Q: Which surface of the target does this antibody Fv cover?

A: It covers a mostly helical patch of Mini-ribonuclease 3 from Synechococcales, where leucines and a proline lie among charged and polar side chains. All structures here are predicted, and every binding outcome is computed from them, not measured.

Q: Here are the sequences, numbered sequentially along each chain.

Target: MLLPKGCQPGPAQLAWLGDAVWELHQRRGLVAHEGTIQELHKRAVALVRAEAQSEALAKLEPLLNAEELDWVRRGRNACGRGPRRGDPSVYGRASGFETMVGWLYLNQPERLQQLFHQLDLG

Starting Fv: VH: QVQLQQSGPRLVRPSQTLSLTCAISGDSDSKNANVLSWIRQSPSRGLEWLGRTVILKGSRNEYAVSVKSRITVNPDTSRNQFTLQLNSVTPEDTALYYCARATLPSDGGYKFYWGQGTLVTVSS VL: QSALTQPASVSGSPGQSITISCTGTSSDIGGSDFITWYQQHPDKAPKVLLYYVNRRPSGVSSRFSGSKSGNTASLTISGLQAEDQADYHCSSGSSSTSLVFGGGTKLTVL

Predicted structure:
Amino acid sequence: MLLPKGCQPGPAQLAWLGDAVWELHQRRGLVAHEGTIQELHKRAVALVRAEAQSEALAKLEPLLNAEELDWVRRGRNACGRGPRRGDPSVYGRASGFETMVGWLYLNQPERLQQLFHQLDLG
Amino acid sequence: QVQLQQSGPRLVRPSQTLSLTCAISGDSDSKNANVLSWIRQSPSRGLEWLGRTVILKGSRNEYAVSVKSRITVNPDTSRNQFTLQLNSVTPEDTALYYCARATLPSDGGYKFYWGQGTLVTVSS
Amino acid sequence: QSALTQPASVSGSPGQSITISCTGTSSDIGGSDFITWYQQHPDKAPKVLLYYVNRRPSGVSSRFSGSKSGNTASLTISGLQAEDQADYHCSSGSSSTSLVFGGGTKLTVL
Repeated sequence: MLLPKGCQPGPAQLAWLGDAVWELHQRRGLVAHEGTIQELHKRAVALVRAEAQSEALAKLEPLLNAEELDWVRRGRNACGRGPRRGDPSVYGRASGFETMVGWLYLNQPERLQQLFHQLDLG
Repeated sequence: QVQLQQSGPRLVRPSQTLSLTCAISGDSDSKNANVLSWIRQSPSRGLEWLGRTVILKGSRNEYAVSVKSRITVNPDTSRNQFTLQLNSVTPEDTALYYCARATLPSDGGYKFYWGQGTLVTVSS
Repeated sequence: QSALTQPASVSGSPGQSITISCTGTSSDIGGSDFITWYQQHPDKAPKVLLYYVNRRPSGVSSRFSGSKSGNTASLTISGLQAEDQADYHCSSGSSSTSLVFGGGTKLTVL
């Protein structure tokens, strides 16, 4: 799914999209598991919260190219202040991860699937 | 135990191509990504990253700007090895060359492995 | 011409804690989470002690810890032992495939 030139979204919009893409990926992996919908939702929440996203980013870091690392940086910088209740570095890393995921979803979906596959092996 | 075994010439003349091979042994098939790198070390410049290939269903190469026009890193997954080619060498390329491997294991966390180094002298 | 600044040497006694600094720019350190620390004994290849600021690879002692504040990354070695005597390097992968390294720090255990 590619956007026209000049219509590229900014980091905040990409993080917003990436949040949904990441959750879809996690739910797709859970859909065949036994359990009530409430139990499956609890599992999905644990996998999509900021701490899990920060961990996923740390696992992917050595695999990322310069363009992907740049989107992580832009997403972290656009996050700015973040919530005061959580660890700001975790929230910033999670925002960077979501920004990269959103950008890859729109521009390089096959690359995104390769990275997701690598995370699923672990 | 994973071992990285380096091979290649120790003396290369200026303007020639430096070729080094790094063979990986002692590791079972890994479904995880491999990051295969070349780093060199000299007294004047210390440690210097040259480039890498990332093996993740196919390969992607990335090179340091300082050598990008002269360097190629080639994986050979069938022989479980990878090579460095550095073209048009000068005496400033004299250094101790290392190959390195990073893998993401199934139980989390990266594992890192280094070859023992190959001292390459570029001289007439 | 090291892009990252480390002290040339540090020393400590067995049982003490010591800290080695690695200072760079905001693009190299302050804005980067891709900070790696290496230990190198004489005539040996470097060994990764920490990556991603403070993560230890399997087999690395919990005596090694890392942190970052502003444009300075730090390696702390607690409970100093004789075998910790080595050179220590830092690196950053700030925004590209290029790693930049510090000039190295020689640690002497007295």

What happens with isoleucine in place of VH Leu56 and glutamate in place of VH Arg60?

A: Predicted affinity increases, and this mutant becomes the baseline. In CDR-H2, Ile56 keeps leucine's contact with target Gln118 and adds Gln114. Arg60 sits near the target's similarly charged Arg111, whereas Glu60 just grazes it and Asn65. Relief of repulsion is plausible, though neither substitution is tested alone.

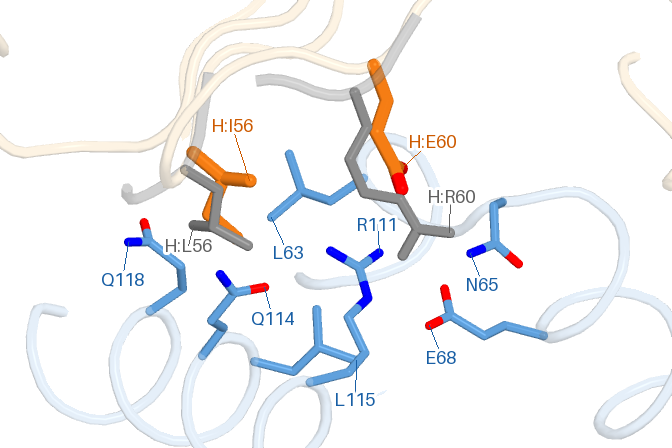
Isoleucine in place of VH Leu56 and glutamate in place of VH Arg60, with old side chains gray, new ones orange and target residues, including Arg111 and Gln118, blue. Here and below, any dashes link polar atoms that lie close in one sampled model; a bond that most other predictions lack is treated as absent in the text.

Q: And glutamate in place of VH Ile56, with tyrosine in place of VL Gly30?

A: Predicted affinity decreases, and no reliable binding arrangement emerges. Glutamate puts a charge where isoleucine rests against target Gln114 and Gln118, while tyrosine adds bulk to CDR-L1 near target Arg76. Either could be responsible.

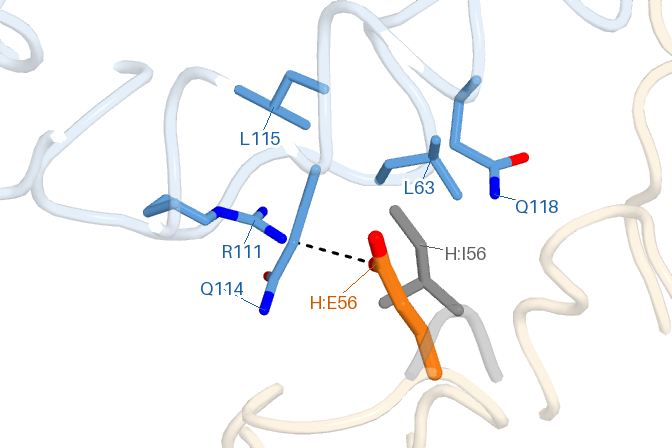
Glutamate in place of VH Ile56, with target Leu63, Gln114 and Gln118.

Q: What about glycine in place of VL Ser32 and lysine in place of VL Arg55?

A: Predicted affinity is essentially unchanged, so the baseline stays. Position 32 only brushes target Arg76 either way. In CDR-L2, Lys55 loses arginine's contact with target Ala58 but keeps the salt bridge to Glu55, suggesting that either positive side chain serves.

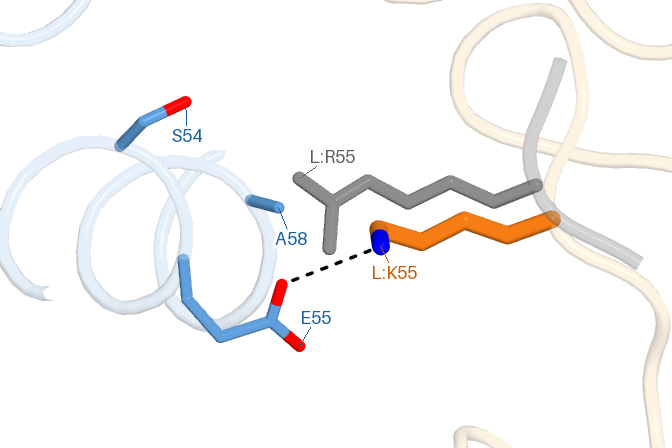
Lysine in place of VL Arg55, beside target Glu55 and Ala58.

Q: What does leucine in place of VH Ile56 do, with serine in place of VH Asp107?

A: Predicted affinity increases greatly, and both are carried forward. The restored Leu56 touches target Gln118 but not Gln114. Its neighbors gain hydrogen bonds: the VH Lys57 backbone and Ser59 to target Arg111, and the VH Gly58 backbone to target Asn65. Position 107 in CDR-H3 has no lasting contact before or after, so any contribution is probably indirect, and the credit cannot be divided.

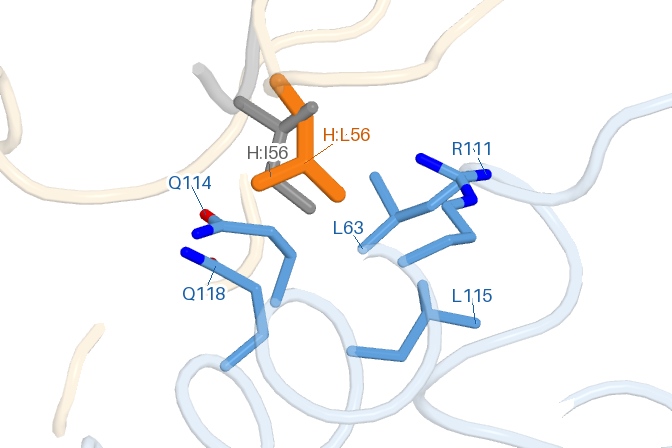
Leucine in place of VH Ile56, near target Arg111, Gln114 and Gln118.

Q: How about leucine in place of VH Ala33 and threonine in place of VH Lys57?

A: There is a large decrease in predicted affinity. In CDR-H1, Ala33 nestles against target Leu63 and Gln118, with a backbone hydrogen bond to the latter; leucine keeps only the Leu63 contact. Thr57 loses the backbone bond to target Arg111, and the bonds from VH Gly58 and Glu60 to target Asn65 also disappear. Either substitution may unseat CDR-H2.

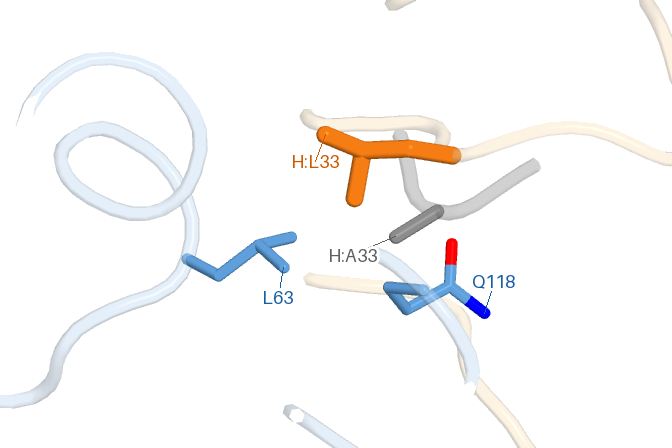
Leucine in place of VH Ala33, beside target Leu63 and Gln118.

Q: And glutamine in place of VH Gly58, by itself?

A: Predicted affinity decreases sharply. Glycine's backbone bond to target Asn65 vanishes, glutamine finds no stable partner, and VH Lys57, Ser59 and Glu60 lose their hydrogen bonds too. Glycine probably permits a loop shape that glutamine disfavors.

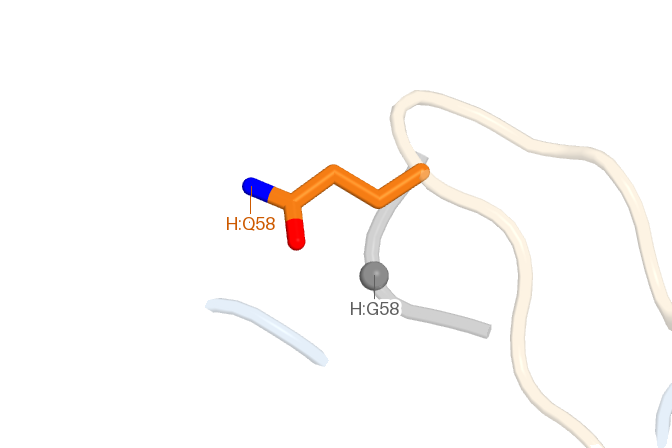
Glutamine in place of VH Gly58, with the old binder laid onto the new pose.

Q: What comes of arginine in place of VH Asn32 and phenylalanine in place of VL Tyr52?

A: The pair decreases predicted affinity. Arg32 hydrogen-bonds to the backbone of target Leu121, which asparagine merely skims, and Phe52 keeps target Ala58 and Arg93 while adding Glu61. However, VH Val54 leaves target Leu63 and VH Glu60 loses its bond to target Asn65, which may outweigh those gains.

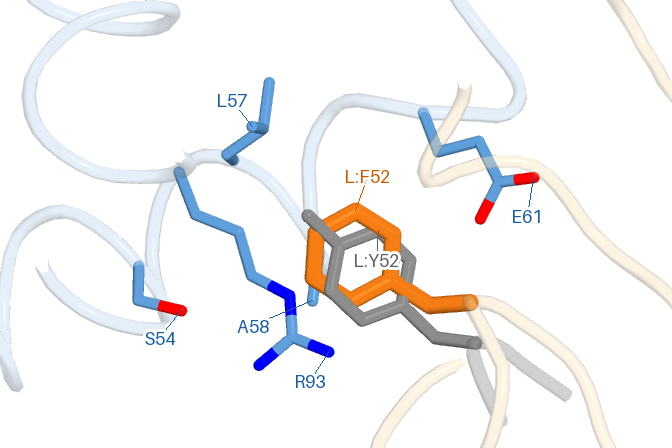
Phenylalanine in place of VL Tyr52, among target Ala58, Glu61 and Arg93.

Q: What about glutamine in place of VH Ala33 and leucine in place of VH Glu60?

A: Predicted affinity decreases greatly, with no trustworthy pose to inspect. Glutamine might crowd alanine's site against target Leu63 and Gln118, or leucine might suit the polar surroundings of target Asn65 poorly.

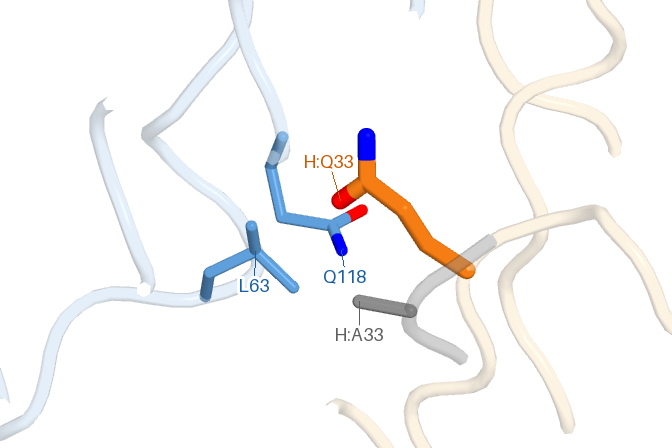
Glutamine in place of VH Ala33, with target Leu63 and Gln118.

Q: And glutamate in place of VH Asn32, again with phenylalanine in place of VL Tyr52?

A: This time the decrease in predicted affinity is large. Glu32 hardly reaches target Gln118, while Phe52 keeps tyrosine's partners and adds target Leu57. CDR-H2 loses contacts with target Leu63, Asn65 and Arg111. Since both mutants share Phe52, glutamate appears less suitable than arginine at VH position 32.

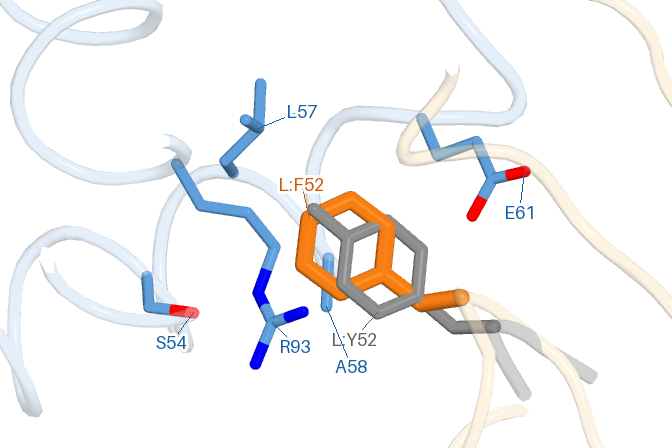
Phenylalanine in place of VL Tyr52, near target Leu57, Ala58 and Arg93.

Q: What happens with asparagine in place of both VH Ala33 and VL Phe34?

A: Predicted affinity holds about level, and neither is kept. Asn33 has only glancing contact with alanine's partners, target Leu63 and Gln118. Position 34 brushes target Glu61 either way. A new hydrogen bond from VL Tyr52 to that glutamate may compensate for the looser fit.

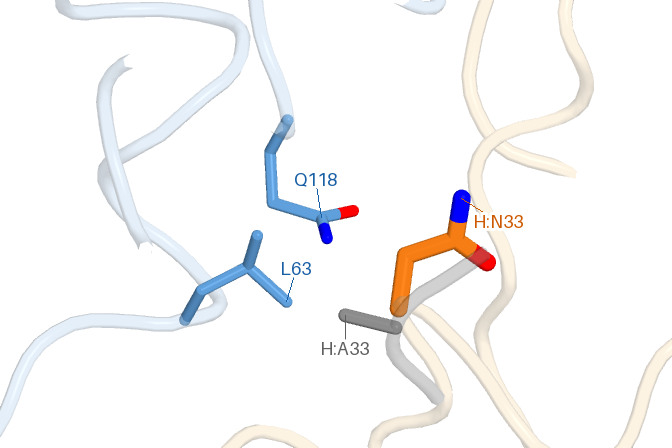
Asparagine in place of VH Ala33, near target Leu63 and Gln118.

Q: And leucine in place of VH Pro105?

A: Predicted affinity increases, making this the baseline. Neither residue touches the target consistently, so direct contacts do not explain it. Removing proline's backbone constraint may let CDR-H3 settle differently.

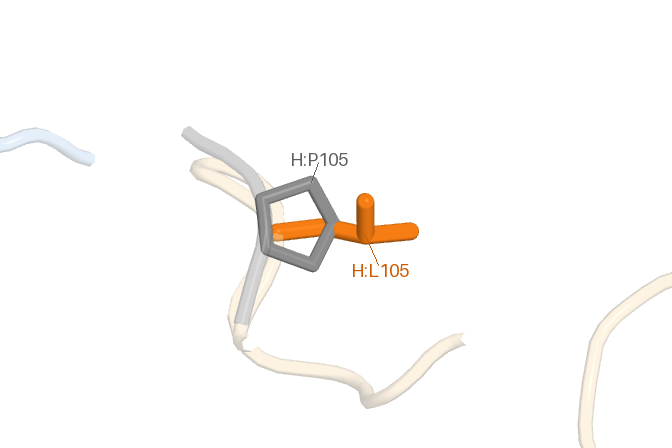
Leucine in place of VH Pro105.

Q: How about glutamine in place of VH Gly108 and leucine in place of VH Tyr110?

A: A steep decrease in predicted affinity follows. Tyr110 lies against target Lys59 and Pro62 and hydrogen-bonds to the Lys59 backbone; leucine retains only Pro62. Gln108 loses glycine's faint touch on that lysine. New hydrogen bonds from VH Ser106 apparently cannot make up for losing the tyrosine, the flexible glycine, or both.

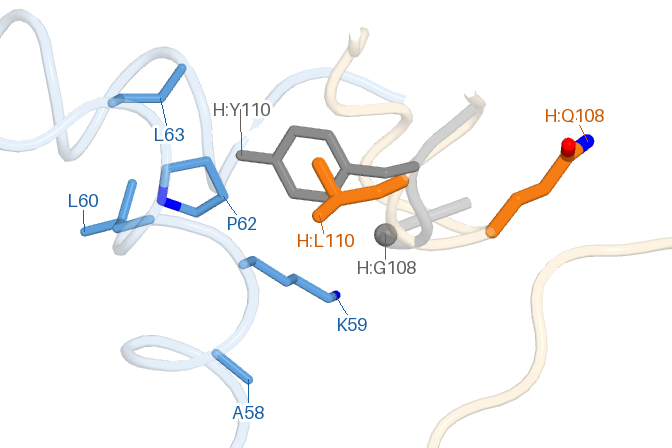
Glutamine in place of VH Gly108 and leucine in place of VH Tyr110, with target Lys59 and Pro62.

Q: What about phenylalanine in place of VH Val35 and tryptophan in place of VL Asp33?

A: Predicted affinity decreases greatly, and the binder's placement becomes uncertain. Phenylalanine may be too large where valine meets target Pro62, and tryptophan cannot reproduce aspartate's salt bridges to target Arg76 and Arg93.

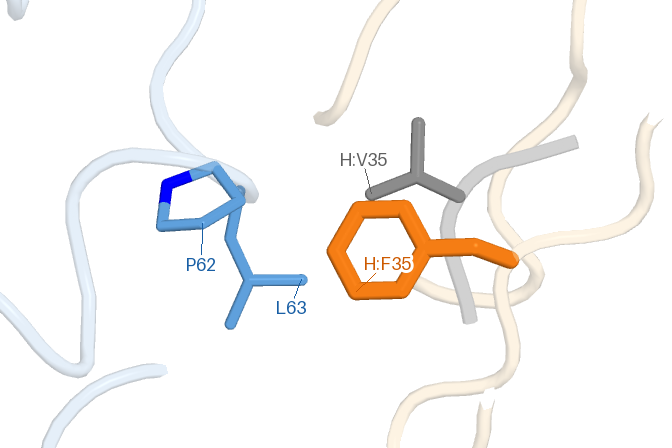
Phenylalanine in place of VH Val35, with target Pro62 and Leu63.

Q: And proline in place of VH Leu56, with alanine in place of VH Gly58?

A: Together they decrease predicted affinity sharply. Proline gives up leucine's packing against target Leu63, Gln114 and Gln118. The binder shifts, and the backbone at position 58 bonds to target Arg111 and Gln114 instead of Asn65, while VH Ala33 and Lys57 lose their hydrogen bonds. Both substitutions restrict the backbone and may reshape CDR-H2.

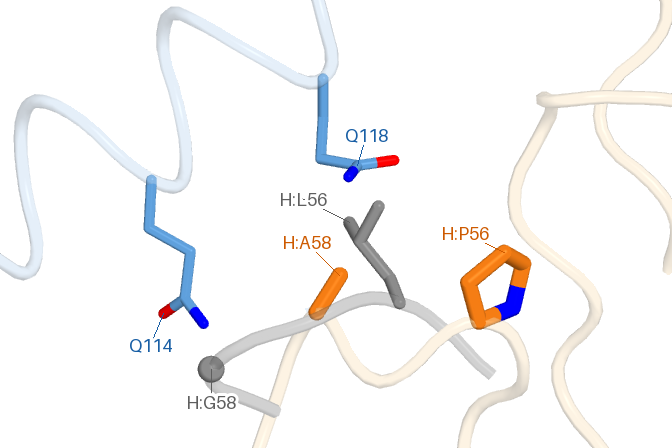
Proline in place of VH Leu56 and alanine in place of VH Gly58, near target Gln114 and Gln118, with the old binder laid onto the new pose.

Q: What does tryptophan in place of VH Ser59 do, with methionine in place of VL Arg55?

A: Predicted affinity decreases greatly, leaving no dependable pose. Tryptophan may not fit where serine hydrogen-bonds to target Arg111, and uncharged methionine cannot form the salt bridge to target Glu55.

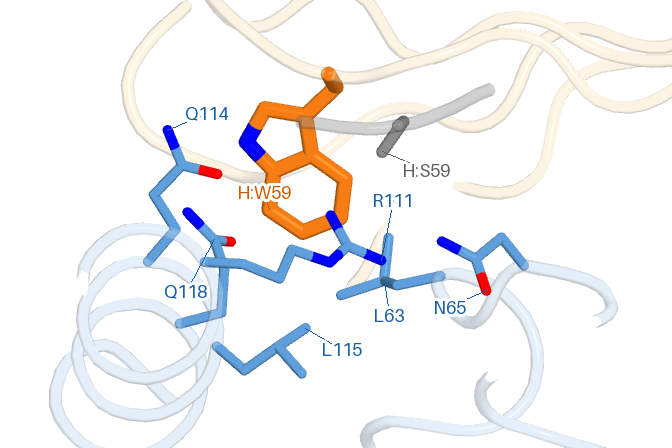
Tryptophan in place of VH Ser59, with target Asn65 and Arg111.

Q: Which design ranks highest overall?

A: The one with glutamate in place of VH Arg60, leucine in place of VH Pro105 and serine in place of VH Asp107. Its predicted affinity is far above the starting design's, and its interface is modelled with confidence.

Sequence: VH: QVQLQQSGPRLVRPSQTLSLTCAISGDSDSKNANVLSWIRQSPSRGLEWLGRTVILKGSENEYAVSVKSRITVNPDTSRNQFTLQLNSVTPEDTALYYCARATLLSSGGYKFYWGQGTLVTVSS VL: QSALTQPASVSGSPGQSITISCTGTSSDIGGSDFITWYQQHPDKAPKVLLYYVNRRPSGVSSRFSGSKSGNTASLTISGLQAEDQADYHCSSGSSSTSLVFGGGTKLTVL

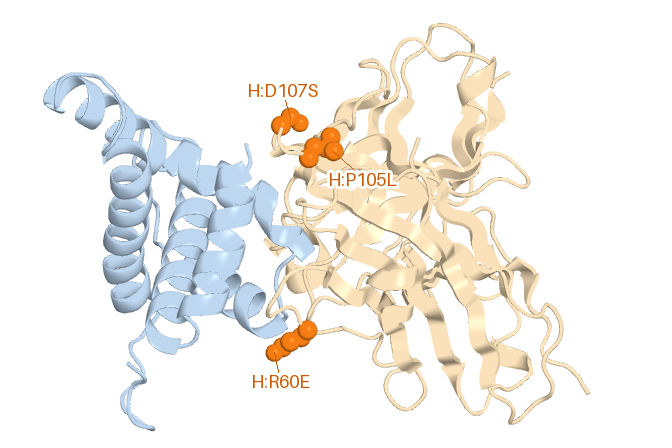
The whole final complex, with the target pale blue, the binder pale orange and side chains that differ from the start as orange spheres.

Q: What does this target want from a binder?

A: The predictions favor nonpolar contact around target Pro62 and Leu63, from compact VH Ala33 and Val35, aliphatic Val54 and Leu56, and aromatic Tyr110, with VH Arg52 bonding to the nearby target backbone. They favor glycine at VH 58, within a loop that hydrogen-bonds to target Asn65 and Arg111, and leucine over proline at VH 105. The preferred charges are complementary: VL Asp33 facing target Arg76 and Arg93, arginine or lysine at VL 55 facing target Glu55, and glutamate rather than arginine at VH 60.

They argue against restricting CDR-H2, adding large hydrophobic groups at VH 33, 35 or 59, and removing the VL salt bridges. Most of these preferences rest on paired substitutions or modelled contacts; those at VH 58 and 105 come from single changes.